# Interface mutations in a minibinder against a Streptomyces DUF6907 protein

The target is a DUF6907 domain-containing protein from Streptomyces.

Target sequence: MTWPRSLAIDTVDHGTVVVPEPRWCTGHGWQVTPYLADVTHYSVPVKAAAMTEGHGLVEVMRARISHAPYAVKQPEPYPVVSVSADIHLDLDPAEARQVARALRVAALRLEQIAVEAARLRGGEGR

Starting minibinder: MKAEIIEEDKDFVIVQIDDDDDDDYAIASYELEDGKVVDMDAIAMPSKKNISPEKLKEYAEEAVENKRR

In silico complex, binder last:
């Protein structure tokens, strides 16, 4: 059986809990005995990068779908898009153009991730 | 696996390269010289995906050639 799955997760505060595991979730081996509210599903991260001569590969964005179904306040109890971007480089003009193209590619991919997250929330863009 | 041109300019092309898996695709930018694909200058790809740069370039080249027909 490839999908859907349920997974037993040991929690600090609720013992072993059987949770649905979304098709897009990469698993929970990184999560050892969380609190129930901290149980979190993550999709495979998408990484966007420029190929520069002076700095090699420069990652401009990382994005994934994130869902903590038992969270009380934050994050929301619905799938969200988790985004990080952290660039600290001095670039010559040619490298800056390469990074600009990477940001353009990143924006296109992020838009697609946002559409997918909206679909997972019931298709209303909430 | 397919490639579709999303954006094109004199000096670059942005292509979407789809895998057989609907959830795992790449968007890449390639430099153009005299209308020909040269080097990749940017990519957004799932971190677990393992497609060779040579394959990605072949798909981008195919998309550019197909558009010219």
């Amino acid at each position: 059986m490839t999908w859907p799955r349920s997974l037993a997760i040991d929690t600090v505060d609720h013992g072993t809990v059987v949770v649905p595991e979304p098709r897009w979730c990469t698993g929970h081996g990184w999560q050892v005995t969380p609190y129930l509210a901290d149980v979190t599903h993550y999709s495979v991260p998408v990484k966007a990068a420029a190929m520069t001569e002076g700095h090699g590969l420069v990652e401009v964005m990382r994005a994934r779908i994130s869902h903590a179904p038992y969270a009380v306040k934050q994050p929301e109890p619905y799938p969200v898009v988790s985004v990080s971007a952290d660039i600290h480089l001095d670039l010559d003009p040619a490298e800056a153009r390469q990074v600009a193209r990477a940001l353009r590619v990143a924006a296109l991919r992020l838009e697609q991730i946002a559409v997918e997250a909206a679909r997972l929330r019931g298709g209303e863009g909430r | 696996m397919k490639a579709e041109i999303i954006e094109e300019d004199k000096d670059f092309v942005i292509v979407q390269i789809d895998d057989d898996d609907d959830d795992d695709y790449a968007i890449a930018s390639y430099e153009l010289e005299d209308g020909k694909v040269v080097d990749m200058d940017a990519i957004a790809m799932p971190s677990k995906k393992n497609i060779s740069p040579e394959k990605l370039k072949e798909y981008a080249e195919e998309a550019v050639e197909n558009k010219r027909r």

Every structure and every effect on binding described here is computed rather than measured.

## The strand pairing and the sheet beside it

The first step mutates a binder loop, and predicted affinity after S47→N is essentially unchanged. Serine and asparagine both form a main-chain hydrogen bond with target P45 and rest against target K47. The side-chain hydrogen bond moves from the P45 backbone to K47, apparently an even exchange. The starting design is retained.

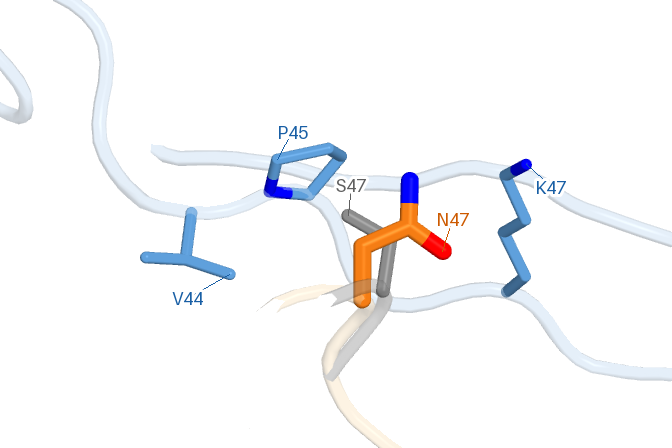
S47→N beside target V44, P45 and K47, with the old side chain in gray, the new one in orange and target residues in blue. In every panel, a dashed line is a polar contact in that particular model; the text follows the consensus of the predictions, so the two can differ.

With A44→L in the binder's fifth strand, modelled binding is far weaker than for the starting design. The alanine fits against target A48 and R109, and its two neighbours pair through their backbones with a target strand. Leucine additionally reaches target V46 and V105, but binder K48 loses its contact with target V44. The larger side chain probably crowds the space between the target's strand and helix, so that extra contacts do not mean a better fit.

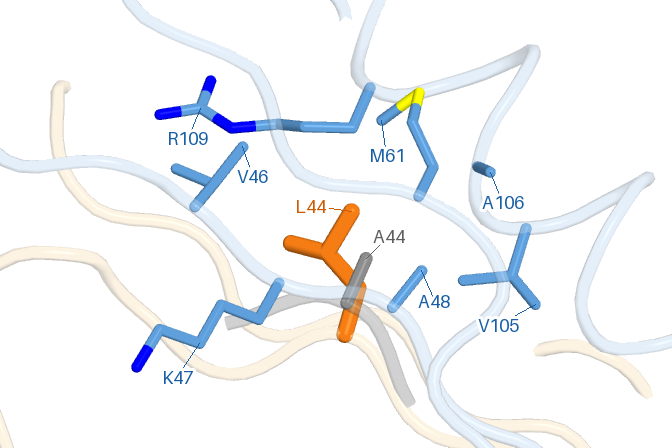
A44→L among target V46, A48, V105 and R109.

The next step, I14→K + Q16→M in the binder's second strand, registers a large fall in predicted affinity. Binder I14 had lain against R104, V105 and L108 of the target helix, while binder Q16 hydrogen-bonded to target Q112. The variant cannot be placed reliably on the target. A charge on the nonpolar V105 and L108 surface is a plausible cause, although the two mutations are not separated.

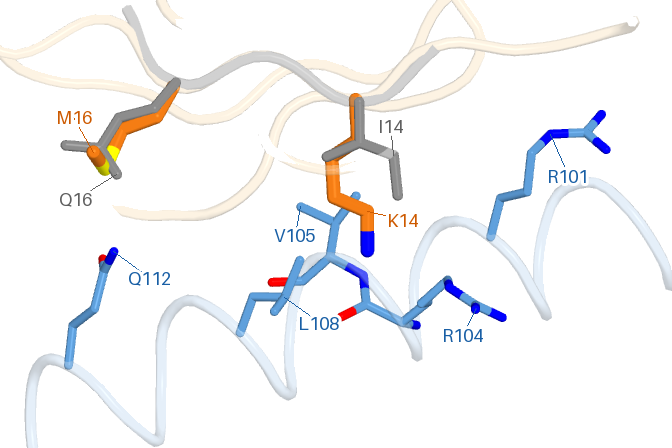
I14→K + Q16→M, overlaid on the earlier pose, with target R104, V105, L108 and Q112.

The variant D41→L, in the fifth strand, is predicted to lower affinity. Leucine preserves the backbone bond to target M51 and the packing against target R101, but cannot form aspartate's salt bridge to that arginine. Binder Y25 also comes away from target R109. Leucine seems to give up an interaction without finding a new one, and the starting design still stands.

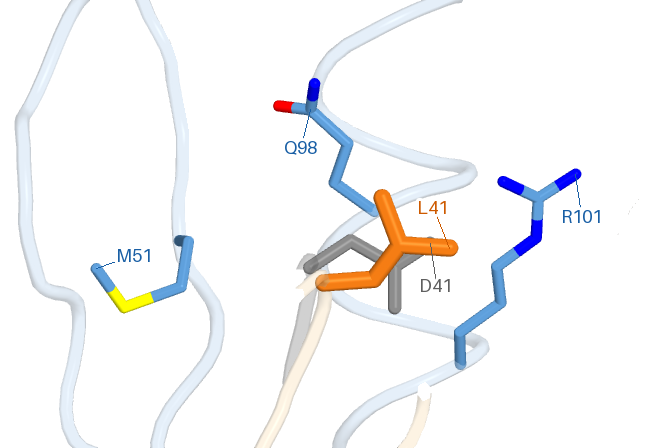
D41→L with target M51, Q98 and R101.

## Around target M51 and the helix face

The computed verdict on P53→F, in the binder's first helix, is improved binding. Proline has no lasting contact with the target, whereas phenylalanine settles against target M51. Aromatic rings associate well with methionine's flexible, sulfur-containing side chain, which likely explains the gain. This variant becomes the best design so far.

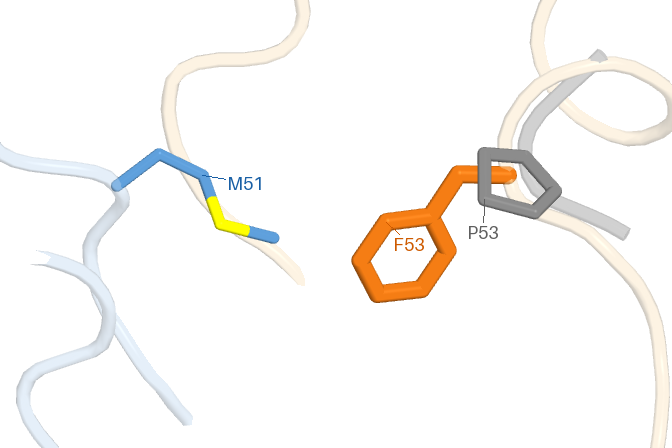
P53→F next to target M51.

Predicted affinity after A42→Y + A44→E is sharply reduced. In the best design so far, these fifth-strand alanines sit close against the target, A42 on its R101 and A102, and A44 on its A48 and R109. No dependable arrangement of the mutant complex emerges. Both replacements may be too bulky, even though glutamate could in principle pair with target R109, and neither is kept.

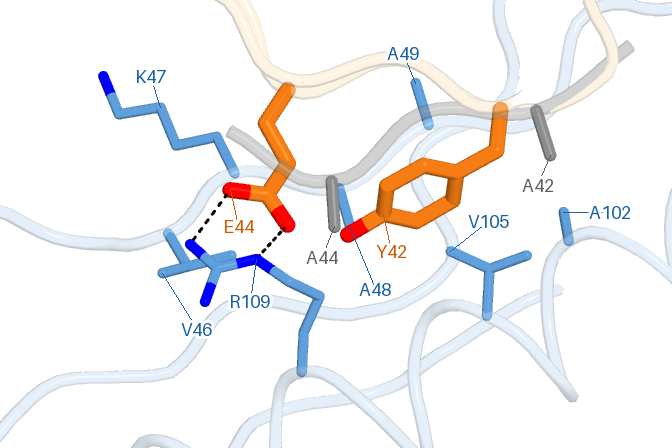
A42→Y + A44→E with target A48, A102, V105 and R109.

With E7→Y + A44→M in place, binding is expected to be much weaker than for the best design so far. Tyrosine removes the first-strand carboxylate that bridged to target R104, and methionine lengthens the side chain facing target A48 and R109. The new contacts are too uncertain to interpret. The result is consistent with limited room at binder position 44, but the missing salt bridge may matter too.

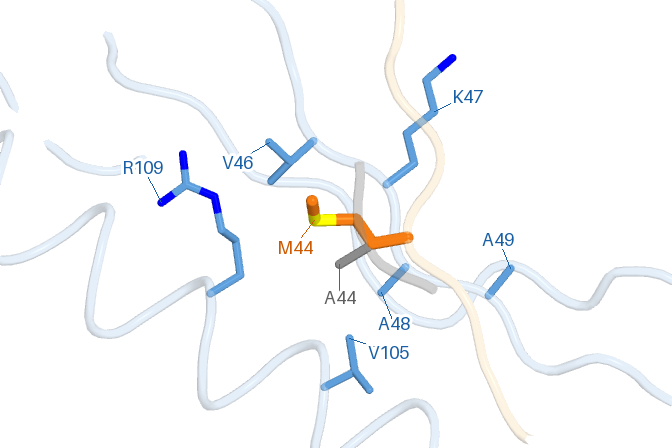
A44→M among target V46, A48, V105 and R109.

The step F12→L + D41→G shows a drop in computed affinity. Second-strand F12 had rested on target R101, and leucine only grazes that residue and target R104. Glycine keeps the backbone bond to target M51 but has no side chain to offer R101. Binder S29 and A42 also lose hold of this arginine, and a new salt bridge to it from binder E31 apparently does not make up for the lost contacts.

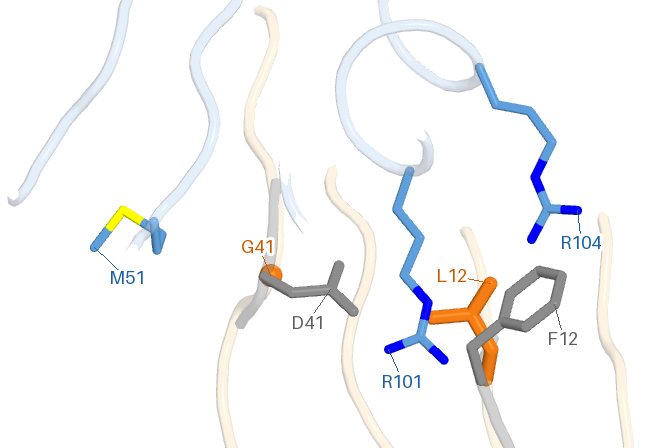
F12→L + D41→G with target M51, R101 and R104.

The variant E7→H + F53→M is predicted to lower affinity severely. It replaces both the glutamate paired with target R104 and the ring lying on target M51, and it yields no trustworthy bound structure. Histidine cannot supply a negative charge, and methionine may cover M51 less well, but their shares in the loss are unknown.

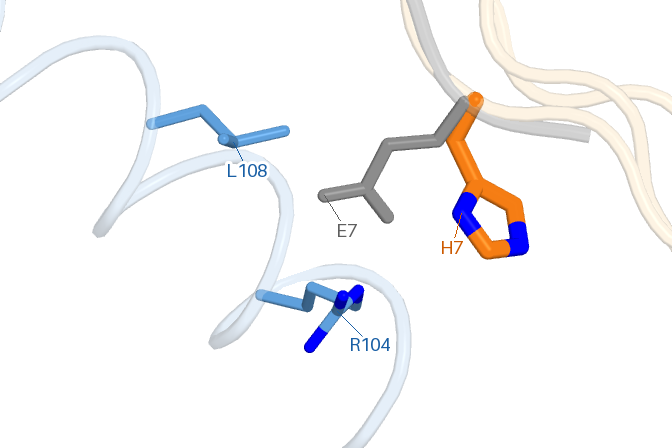
E7→H, overlaid on the earlier pose, near target R104 and L108.

## The fifth strand and its flanking loops

For the loop mutation S47→M, the modelled verdict is that binding holds about steady. The backbone bond to target P45 survives, as does the contact with target K47. Methionine trades serine's side-chain hydrogen bond for packing on target P45 and R62. Together with the asparagine result, this suggests that the position contributes mainly through its backbone. The design carrying only P53→F remains the best so far.

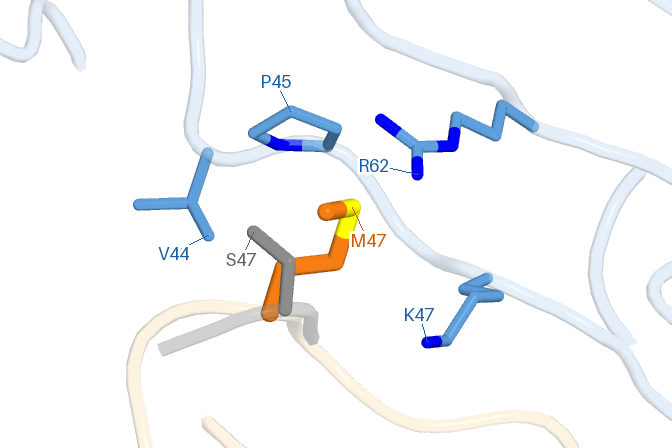
S47→M with target V44, P45, K47 and R62.

Expected affinity after D41→A + A42→P is greatly reduced, and the variant's position on the target is unresolved. Alanine removes the salt bridge to target R101. Proline, replacing the alanine that lay on target R101 and A102, lacks an amide hydrogen and generally suits β-strands poorly. It may distort the segment that pairs with target A49 and M51, although it is not tested alone.

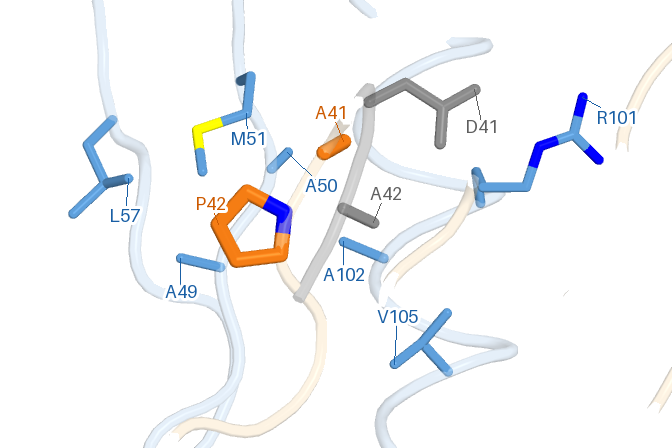
D41→A + A42→P, overlaid on the earlier pose, with target A49, M51, R101 and A102.

With Q16→Y + M40→L in place, predicted binding is weaker than for the best design so far. Tyrosine leans on target Q112 where glutamine had made a hydrogen bond. In the loop before the fifth strand, leucine touches target M51 just as methionine did, while binder D41 stops packing against target R101. The lost hydrogen bond is a reasonable explanation, but either mutation could contribute.

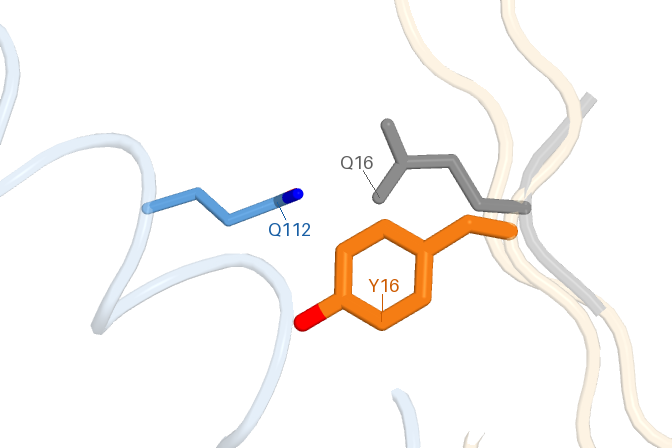
Q16→Y facing target Q112.

The fifth-strand step D41→V + M45→W registers a rise in predicted affinity. Both positions retain their backbone bonds, to target M51 and K47 respectively. Valine gives up the salt bridge but stays against target R101 and adds target Q98, while tryptophan spreads over target K47 and A49. Valine's preference for strands and the broad surface of the indole ring could each help, and this step does not distinguish between them. Both mutations are carried forward with F53.

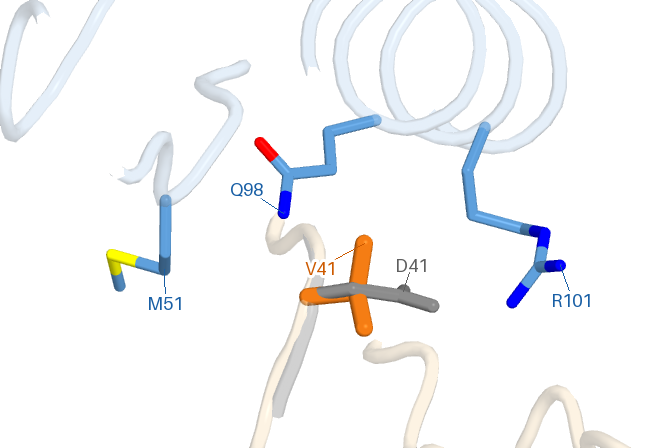
D41→V with target M51, Q98 and R101.

## Along the target helix from Q98 to Q112

The variant I27→E + V41→E is modelled as strongly affinity-lowering, even though the glutamates form salt bridges with target R109 and R101, respectively. In the third strand, E27 also hydrogen-bonds to target Q112, but it loses isoleucine's contact with target L108, and E41 no longer touches target Q98. Binder I14, Q16 and Y25 lose their respective links to target L108, Q112 and R109. The new charge pairs seem a poor exchange for a close fit along the helix.

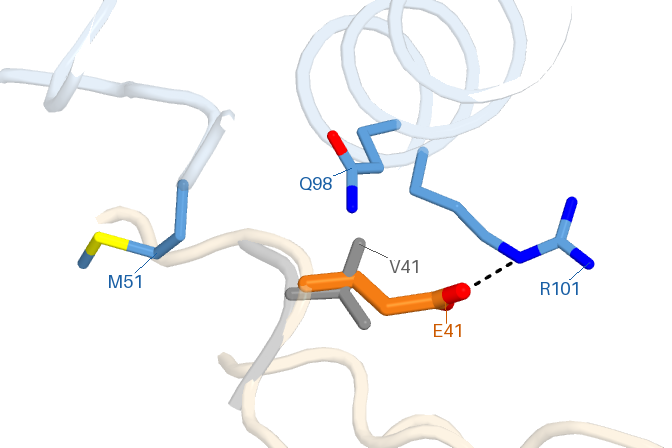
V41→E with target M51, Q98 and R101.

The computed verdict on V41→L is much worse binding. Leucine maintains the contacts with target M51 and R101 but not Q98. Binder I14 parts from target V105, binder Y25 parts from target R109, and binder S29 loses its hydrogen bond to target R101, while binder D24 gains a salt bridge to target R109. This single mutation shows that hydrophobicity alone is insufficient at position 41. Valine's compact, β-branched shape probably seats the sheet better, and it is retained.

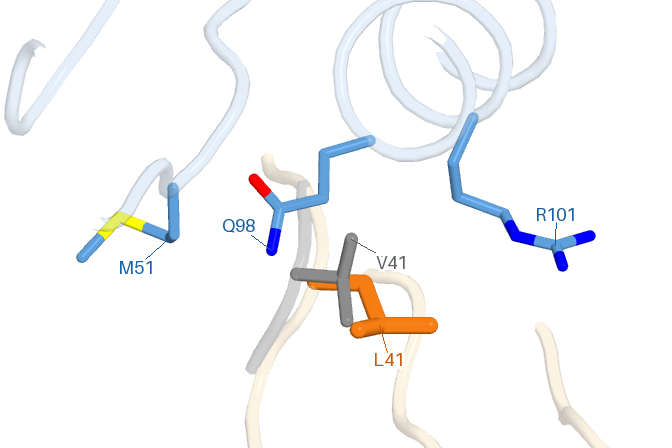
V41→L with target M51, Q98 and R101.

Predicted affinity after Q16→N + D18→K, both in the second strand, is improved. The shorter amide keeps the hydrogen bond to target Q112, and position 18 has no persistent target contact before or after. Binder D24 and I27 now touch target Q112, and binder W45 reaches target A48, while binder I14 and Y25 let go of target V105 and R109. The contacts do not clearly explain the gain, which may reflect a small resettling of the sheet or the change in charge. Both mutations are kept.

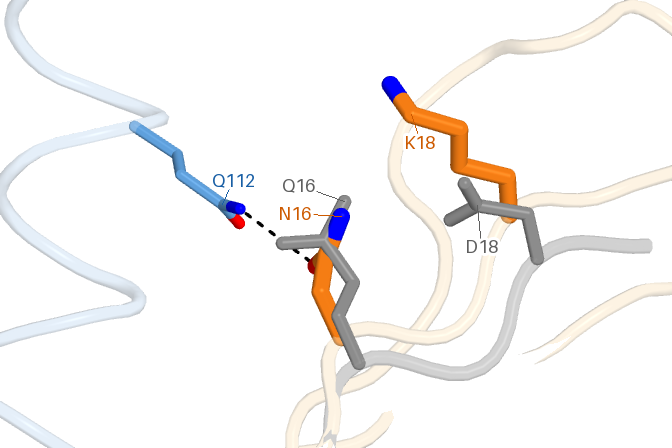
Q16→N + D18→K with target Q112.

## The interface as a whole

The best design overall carries Q16→N + D18→K + D41→V + M45→W + P53→F. It is predicted to bind far better than the starting design, and its interface is modelled with confidence.

Final sequence: MKAEIIEEDKDFVIVNIKDDDDDDYAIASYELEDGKVVDMVAIAWPSKKNISFEKLKEYAEEAVENKRR

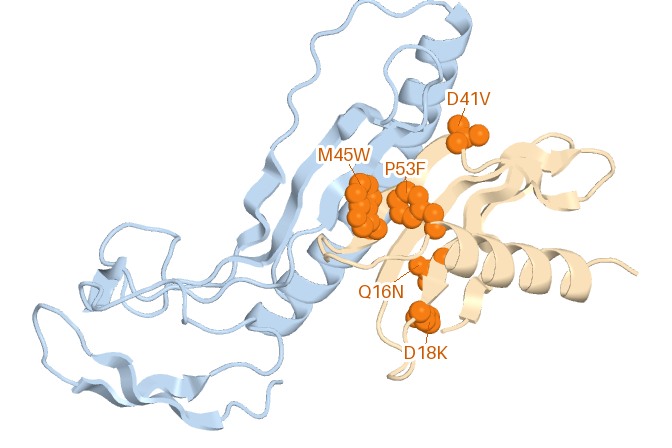
The final complex, with the target in pale blue, the binder in pale orange and the side chains that differ from the start as orange spheres.

The predictions favor a binder that pairs with the target's strand while laying its own sheet against the target's helix. The backbones of binder positions 41, 43, 45 and 47 bond to target M51, A49, K47 and P45. Along this segment, the preferred side chains are a compact valine at 41 and small alanines at 42 and 44, whereas position 47 accepts serine, asparagine or methionine. Aromatic bulk suits position 53, over target M51, and apparently position 45, over target K47, A48, A49 and L57, although the tryptophan is never introduced alone.

On the helix face, the favored design places isoleucines at 14 and 27 against target L108 and its neighbours, and packs binder F12 and S29 against target R101. Polar contacts border this patch: an amide at binder position 16 bonds to target Q112, and binder E7 and D23 pair with target R104 and R23.

The predictions most directly disfavor leucine at binder position 41 or 44. Evidence from paired mutations also argues against bulk or proline at 42, other long side chains at 44, charge at 14 or 27, and removal of the acid at 7 or the ring at 12. An added contact or salt bridge is not expected to help if it unsettles the fit around it.